Scientist: The starting design is a 66-residue minibinder against a bacterial thioredoxin-dependent peroxiredoxin.

Target: MTSKLTSGGTLPALTLPLAQGGEITLGKATQPGVWQIVIVYRGLHCPVCNSYLKRLEELREGFAKAGAELVGVSADPLEKAQSMVTNHGLHFPVAYGLSIEQMRELGLYISDPRSAEETDRPFAEPATFAVNADGRLHLIEISNTPFNRADLAELLDTVEWVKENNYPIRGTHL

Starting design: SNERNRREIRYLYEEMEEAHAYYMKKLEELLQNGVSPDDEDYQVIFELMEEAMEYYMRQIERRAAQ

Backbone model:
Amino acid sequence: MTSKLTSGGTLPALTLPLAQGGEITLGKATQPGVWQIVIVYRGLHCPVCNSYLKRLEELREGFAKAGAELVGVSADPLEKAQSMVTNHGLHFPVAYGLSIEQMRELGLYISDPRSAEETDRPFAEPATFAVNADGRLHLIEISNTPFNRADLAELLDTVEWVKENNYPIRGTHL
Amino acid sequence: SNERNRREIRYLYEEMEEAHAYYMKKLEELLQNGVSPDDEDYQVIFELMEEAMEYYMRQIERRAAQ
């Protein structure tokens, strides 16, 4: 990571293919007035990530009621992203094929596999970006470990509370 | 609440079991392919499994103490 994303700025607009077909642009919700919650995960090789996305699916309708769309994203190839979707019955979009350059643009920490048996390519460590209805970064959490990432129930509660109370974007001092 | 906490602990056990099964399958496949338990490839997967198990157990222990 060579620079920090700007709180209240915009997420780099990366367009990526979906495991379910079609494409999505990170940082741009598909409907007016809706937030986009971007969940970066390590890949299919990470059981903690598998558990996390399964829990995210269980909260998907809650996020939708709060006016927030979800998107999962990783460096995985198509077949591994499809497995993530089918293994857990995921109904939110799952983008795949993040390049190293794209991971750097998002400010992500990047790990090499500890062996070829772990996985076949460098991958992003976890991150969460909440992009508000105005296209601005309201919440940024970037981790360098699979063991500490946004609590999903708290994230949902935060999105609900922030929207209901018009809580301002913080962390904007340059 | 106590009920949310007990539900969460059950959920964590299920997730831990799934992670364990994932790594055990990989370790079994390595053995079937002639990779020794002393081989670095086997040891890395075993270490990844231990780290995941320890993570889930710590989460369970923290909630059980509440």
């Amino acid at each position: 990571m060579t620079s920090k994303l700007t709180s209240g700025g915009t997420l780099p607009a990366l367009t990526l293919p979906l495991a379910q077909g079609g494409e999505i642009t990170l940082g741009k919700a598909t409907q007016p007035g809706v937030w986009q919650i971007v969940i970066v995960y390590r890949g299919l090789h990470c059981p903690v990530c598998n558990s996390y996305l399964k829990r995210l699916e269980e909260l998907r309708e809650g996020f939708a009621k709060a006016g927030a769309e979800l998107v999962g994203v990783s460096a995985d190839p198509l077949e591994k992203a499809q497995s993530m979707v089918t293994n857990h019955g995921l109904h939110f979009p799952v983008a795949y094929g993040l390049s190293i350059e794209q991971m750097r643009e998002l400010g992500l920490y990047i790990s090499d596999p500890r062996s070829a048996e772990e996985t076949d390519r460098p991958f992003a460590e976890p991150a969460t970006f909440a992009v508000n209805a105005d296209g601005r970064l309201h919440l940024i959490e970037i981790s360098n470990t699979p063991f500490n990432r946004a609590d999903l129930a708290e994230l949902l509660d935060t999105v609900e509370w922030v929207k209901e109370n018009n809580y301002p974007i913080r962390g904007t001092h340059l | 609440s106590n009920e949310r906490n007990r539900r969460e602990i059950r959920y964590l056990y299920e997730e831990m079991e799934e992670a364990h099964a994932y790594y055990m399958k990989k370790l079994e496949e390595l053995l079937q392919n002639g990779v020794s338990p002393d081989d670095e490839d086997y040891q890395v997967i075993f270490e990844l499994m231990e780290e995941a198990m320890e993570y889930y157990m710590r989460q369970i222990e923290r909630r059980a103490a509440q």

How does it sit?

Colleague: Every structure and outcome here is a computed prediction, untested by experiment. The binder's first helix sets E8, E15 and E18 against target K54 and R55, and gathers A19, Y22 and Y23 around target P47. Its second helix lays V44 and L48 along the target's R114 to E118 loop, pairs E47 and E51 with target R114, and rests Y55 and Y56 on target V48.

Scientist: Take that as the reference until something beats it. Characterise the effect of L to K at position 30 with E to K at position 47. The leucine touches target E117; the glutamate pairs with target R114.

Colleague: Predicted binding suffers badly, and no reliable pose emerges. Lysine may repel target R114, though either mutation could be responsible.

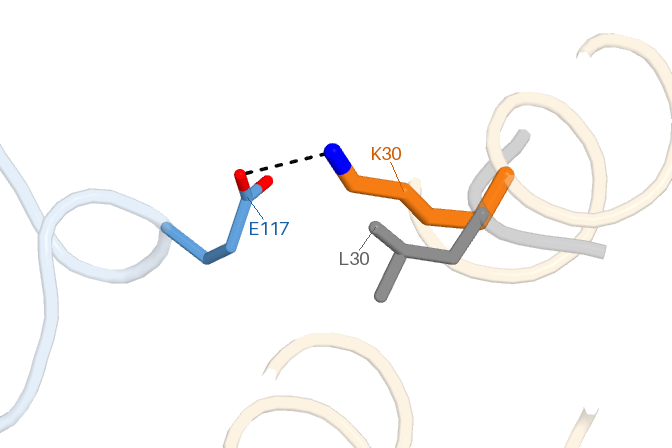
L to K at position 30 beside target E117, with the old side chain gray, the new one orange and target residues blue. Only one of the repeated predictions is pictured each time, with dashes for its possible hydrogen bonds; the text goes by what most predictions agree on, which may be fewer bonds.

Scientist: Is E to V at position 15 with E to D at position 47 an upgrade or a downgrade? E15 meets target S51 and R55; E47 pairs with target R114.

Colleague: A large predicted downgrade, with the binder's placement uncertain. Valine cannot form a salt bridge and aspartate has less reach, so both arginine pairings may suffer.

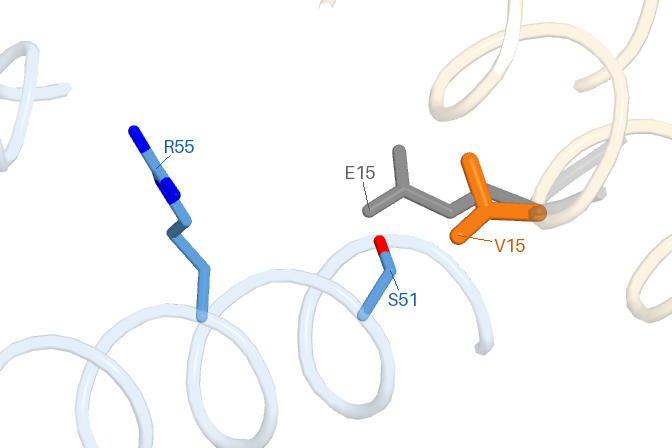
E to V at position 15, with target S51 and R55.

Scientist: For tighter predicted binding, is Y to F at position 22 with K to E at position 25 worth synthesizing? Y22 lies against target H45 and P47; K25 has no lasting contact.

Colleague: Yes, likely: predicted binding improves, and this variant becomes the reference. F22 keeps both contacts, E25 stays clear, and binder Y56 loses its hydrogen bond to target S51. The hydroxyl at 22 seems dispensable, but the contacts don't explain the gain.

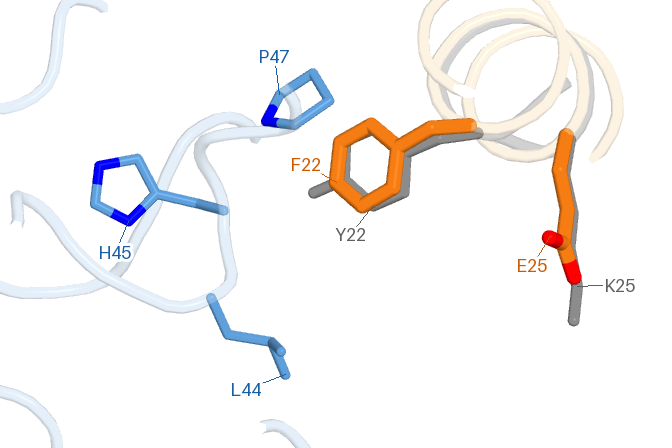
Y to F at position 22 and K to E at position 25, with target L44, H45 and P47.

Scientist: How does Y to I at position 11 with A to V at position 52 compare? Y11 touches target R55 and hydrogen-bonds to target E58; A52 makes no consistent contact.

Colleague: It outperforms the reference in predicted affinity, so both mutations carry forward. I11 only grazes target R55, while V52 reaches target V48 and F147. Filling that hydrophobic space plausibly helps, though neither mutation is tested alone.

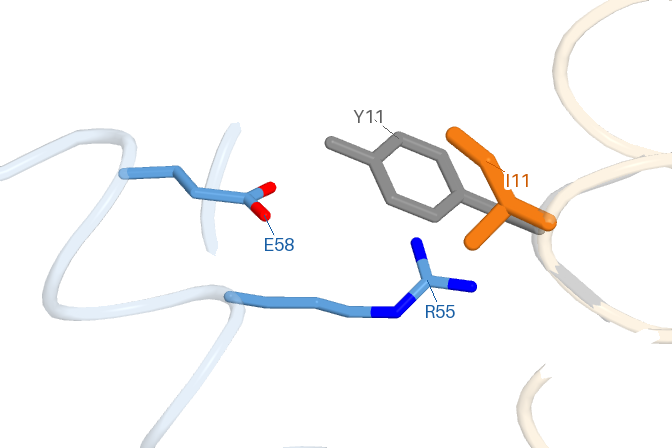
Y to I at position 11, with target R55 and E58.

Scientist: What is the effect of E to D at both positions 8 and 51? They form salt bridges with target R55 and R114, respectively.

Colleague: Modelled binding suffers greatly. D51 keeps its bridge, but D8 loses contact, perhaps because aspartate is one carbon too short.

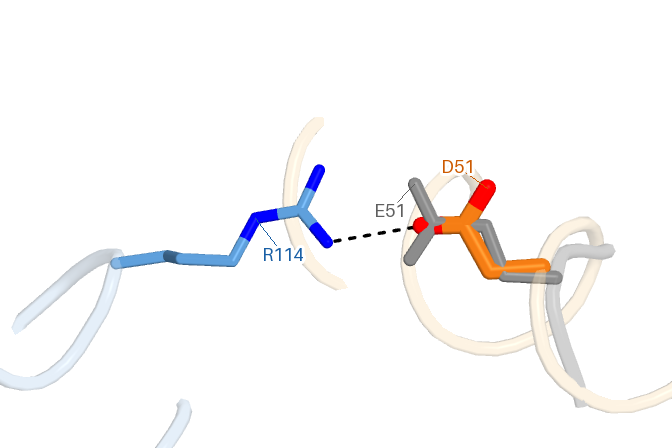
E to D at position 51, with target R114.

Scientist: Upgrade or downgrade: F to Q at position 22 with L to Q at position 48? F22 covers target H45 and P47; L48 leans on target R114 and E118.

Colleague: A steep computed downgrade, without a dependable pose. Polar amides probably substitute poorly for hydrophobic packing on both helices at once.

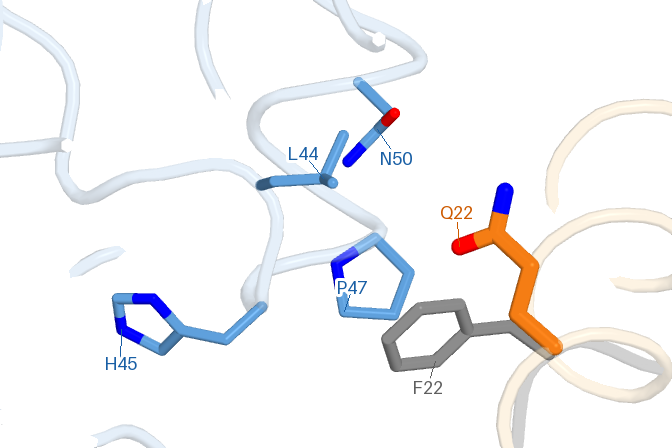
F to Q at position 22, overlaid on the reference pose, with target L44, H45, P47 and N50.

Scientist: Is E to Y at position 18 with Y to W at position 23 worth making? E18 pairs with target K54; Y23 touches target P47.

Colleague: No, it is predicted to bind worse. Both new rings touch target P47, and Y18 also meets target H88 and hydrogen-bonds to target N50. Binder K26 gains a salt bridge to target E117. These additions may not repay the lost K54 pairing, or tryptophan may fit poorly.

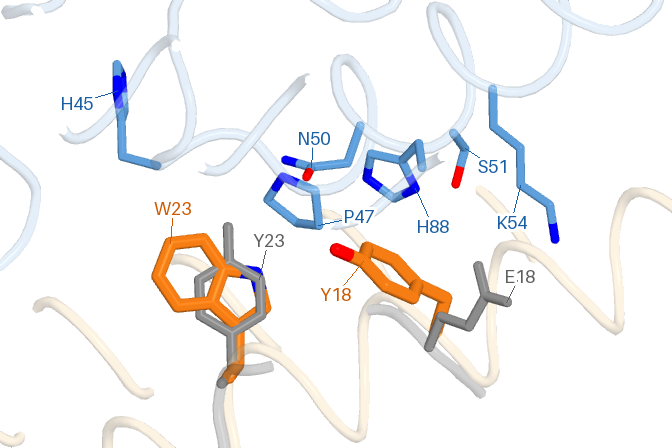
E to Y at position 18 and Y to W at position 23, with target P47, N50, K54 and H88.

Scientist: How does L to Q at position 48 with Q to K at position 59 compare? L48 rests on target R114 and E118; Q59 has no regular partner.

Colleague: Predicted affinity falls short of the reference. Q48 hydrogen-bonds to target E118 but leaves R114, and K59 stays unengaged. Both bridges to target R55 disappear, as does binder V52's contact with target V48. Losing leucine may unsettle the whole interface.

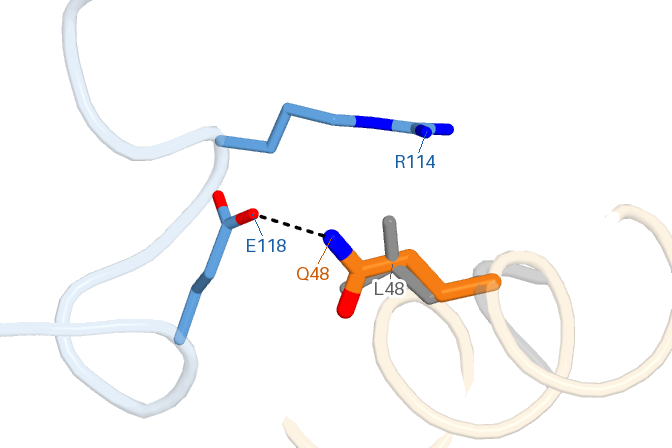
L to Q at position 48, with target R114 and E118.

Scientist: Characterise A to L at position 19 with V to T at position 52. A19 sits against target P47, and V52 against target V48 and F147.

Colleague: Computed binding suffers severely. L19 still touches the proline, T52 only skims its partners, and binder E8 loses target R55. Leucine may wedge the surfaces apart, while threonine's hydroxyl probably suits the hydrophobic patch poorly.

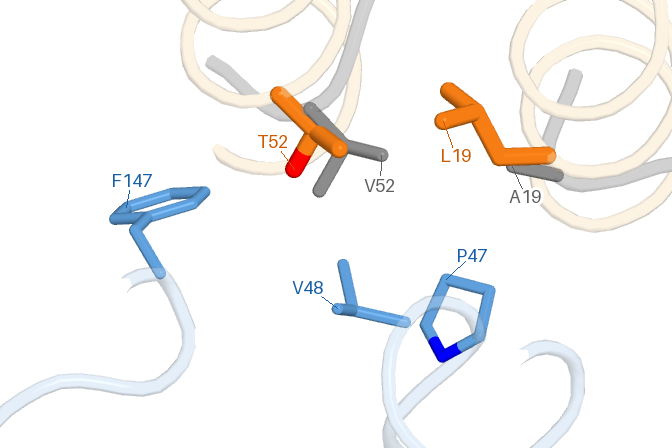
A to L at position 19 and V to T at position 52, with target P47, V48 and F147.

Scientist: Is V to A at position 44 with L to V at position 48 an upgrade or a downgrade? V44 contacts target R114 and S115; L48 contacts target R114 and E118.

Colleague: A major predicted downgrade. A44 hardly reaches its partners, and the new valine keeps only target R114. Both side chains seem too small to support that loop.

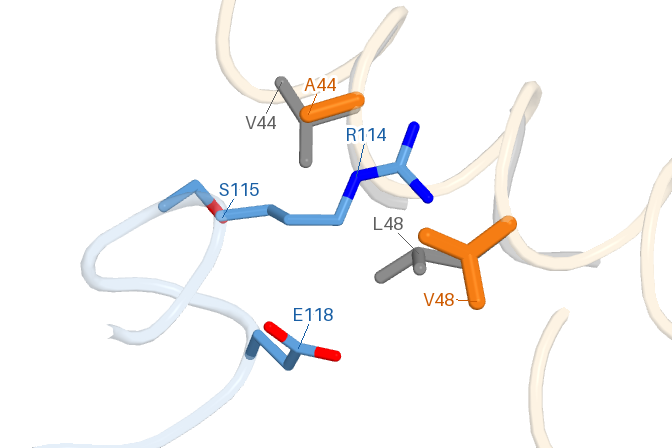
V to A at position 44 and L to V at position 48, with target R114, S115 and E118.

Scientist: Should I synthesize E to K at position 8 with F to A at position 22? E8 pairs with target R55; F22 covers target H45 and P47.

Colleague: No, expected binding is far worse. Neither new residue holds a contact, and binder V52 leaves target V48, although binder K26 gains a bridge to target E117. Reversing the charge and removing the ring could both hurt.

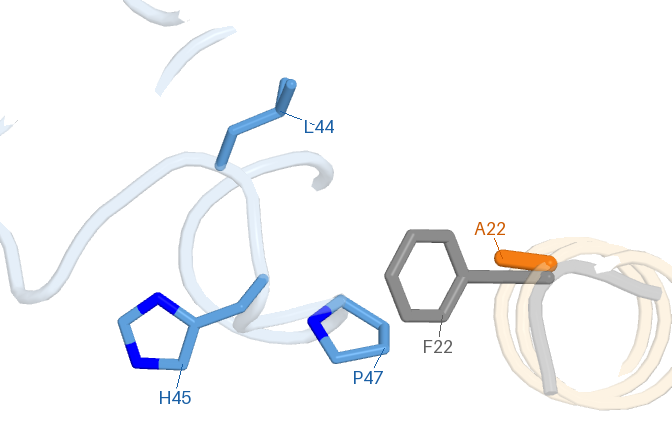
F to A at position 22, with target L44, H45 and P47.

Scientist: How does L to Y at position 48 with E to K at position 51 compare? Both original residues engage target R114, and L48 also meets target E118.

Colleague: It falls far short of the reference in the predictions. Y48 keeps both contacts and hydrogen-bonds to target E118, while K51 abandons target R114 for F147. Binder R63 gains a bridge to target D151, but A19 loses target P47 and F22 loses target H45. Extra bulk or the reversed charge may displace the binder.

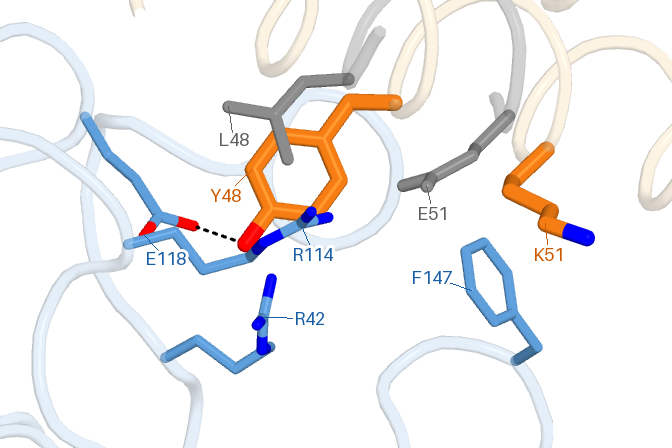
L to Y at position 48 and E to K at position 51, with target R42, R114, E118 and F147.

Scientist: What is the effect of E to Q at position 18 with Y to H at position 55? E18 bridges to target K54; Y55 now rests on target F147.

Colleague: Predicted binding is essentially unaltered, so the reference stays. Q18 just brushes target S51 and K54, and H55 keeps target F147. That salt bridge appears dispensable, and a smaller ring seems adequate at 55.

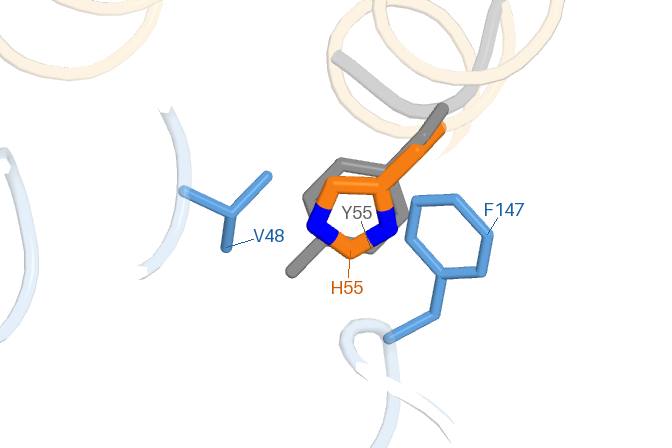
Y to H at position 55, with target V48 and F147.

Scientist: Upgrade or downgrade: F to M at position 22 with E to R at position 61? F22 touches target H45 and P47; E61 has no stable contact.

Colleague: Neither; a predicted sideways move, which isn't kept. M22 retains target P47, R61 stays free, and binder V52 shifts from target V48 to P47. Methionine is probably large and hydrophobic enough to replace the ring.

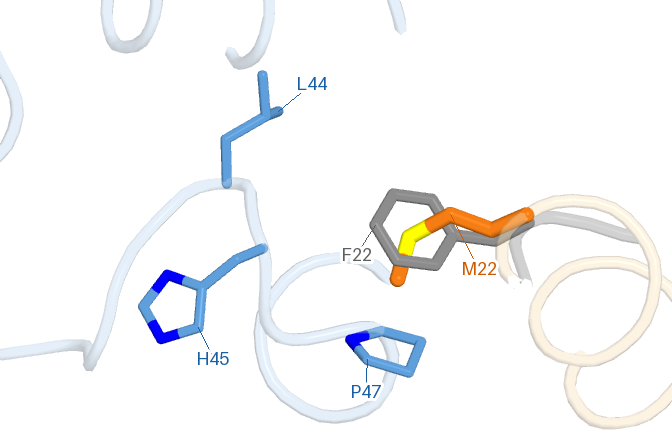
F to M at position 22, with target L44, H45 and P47.

Scientist: Is F to M at position 22 worth making alongside L to R at position 30? F22 meets target H45 and P47, and L30 meets target E117.

Colleague: No, modelled binding is worse. M22 keeps both contacts and R30 forms a salt bridge with target E117, but binder V44 loses target R114 and V52 shifts as before. Since methionine seems tolerated, suspicion falls on the arginine, which may disturb packing along the loop.

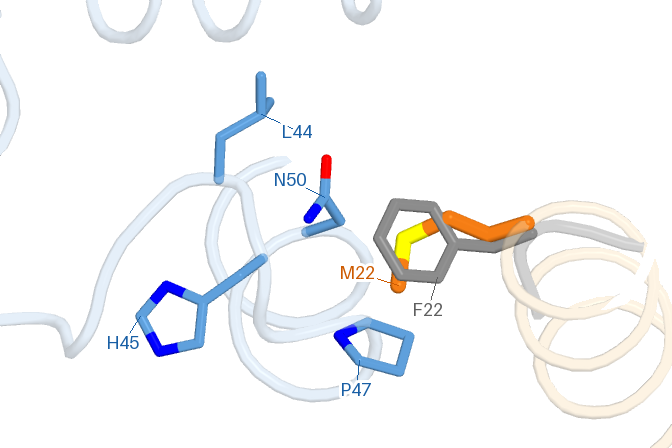
F to M at position 22, with target L44, H45, P47 and N50.

Scientist: How does E to Q at position 8 with K to N at position 26 compare? E8 pairs with target R55; K26 hydrogen-bonds to the backbone of target E117.

Colleague: Its computed affinity falls short of the reference. Q8 loses contact, while N26 hydrogen-bonds to target E117. Binder D41's negative charge no longer sits near that glutamate, but the relief may not offset the missing salt bridge.

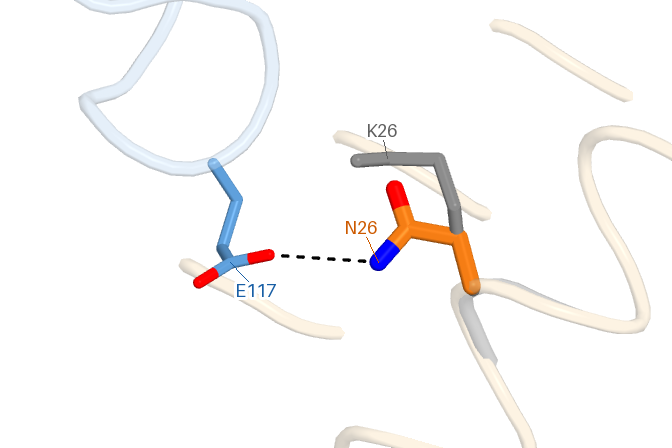
K to N at position 26, with target E117.

Scientist: Characterise E to A at position 15 with A to I at position 19. E15 engages target S51 and R55; A19 touches target P47.

Colleague: Predicted binding suffers heavily. A15 scarcely reaches target S51, I19 stays on target P47, and binder E8 also loses target R55, while new bridges join binder R4 and K26 to target E154 and E117, respectively. Lost charge pairing and crowding at 19 are both plausible causes.

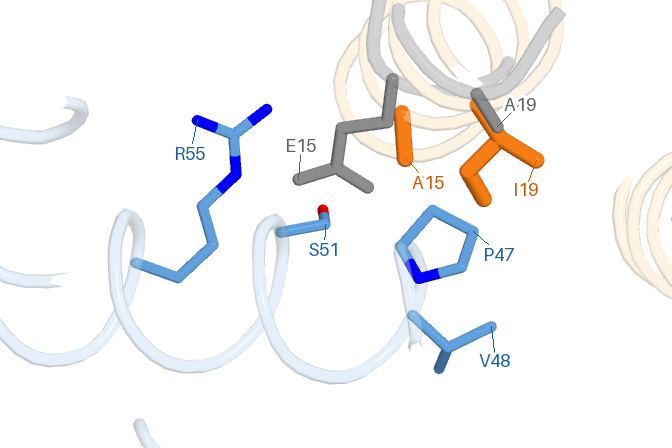
E to A at position 15 and A to I at position 19, with target P47, V48, S51 and R55.

Scientist: Which design is best overall?

Colleague: The one carrying Y to I at position 11, Y to F at position 22, K to E at position 25 and A to V at position 52. It is predicted to bind far better than the start, with a confidently modelled interface.

Final design: SNERNRREIRILYEEMEEAHAFYMEKLEELLQNGVSPDDEDYQVIFELMEEVMEYYMRQIERRAAQ

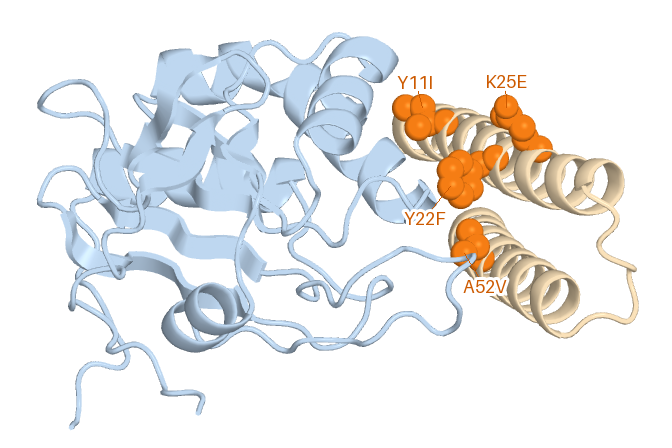
The final complex, with the target pale blue, the binder pale orange and side chains that differ from the start as orange spheres.

Scientist: What does this target want from a binder?

Colleague: The mutations come in pairs, so individual roles are inferred. The predictions favor glutamates at binder positions 8 and 15 for target R55, and at 47 and 51 for target R114. Around target P47, they favor a small alanine at 19, phenylalanine or methionine at 22, and tyrosine at 23. Binder K26, L30, V44 and L48 suit the target's R114 to E118 loop, while V52 and a ring at 55 cover the hydrophobic patch at target V48 and F147.

They argue against shortening, neutralising or reversing the arginine-facing glutamates, enlarging 19, shrinking 44 and 48, or putting polar side chains at 22, 48 or 52. An extra hydrogen bond or salt bridge does not appear to be worth giving up those contacts.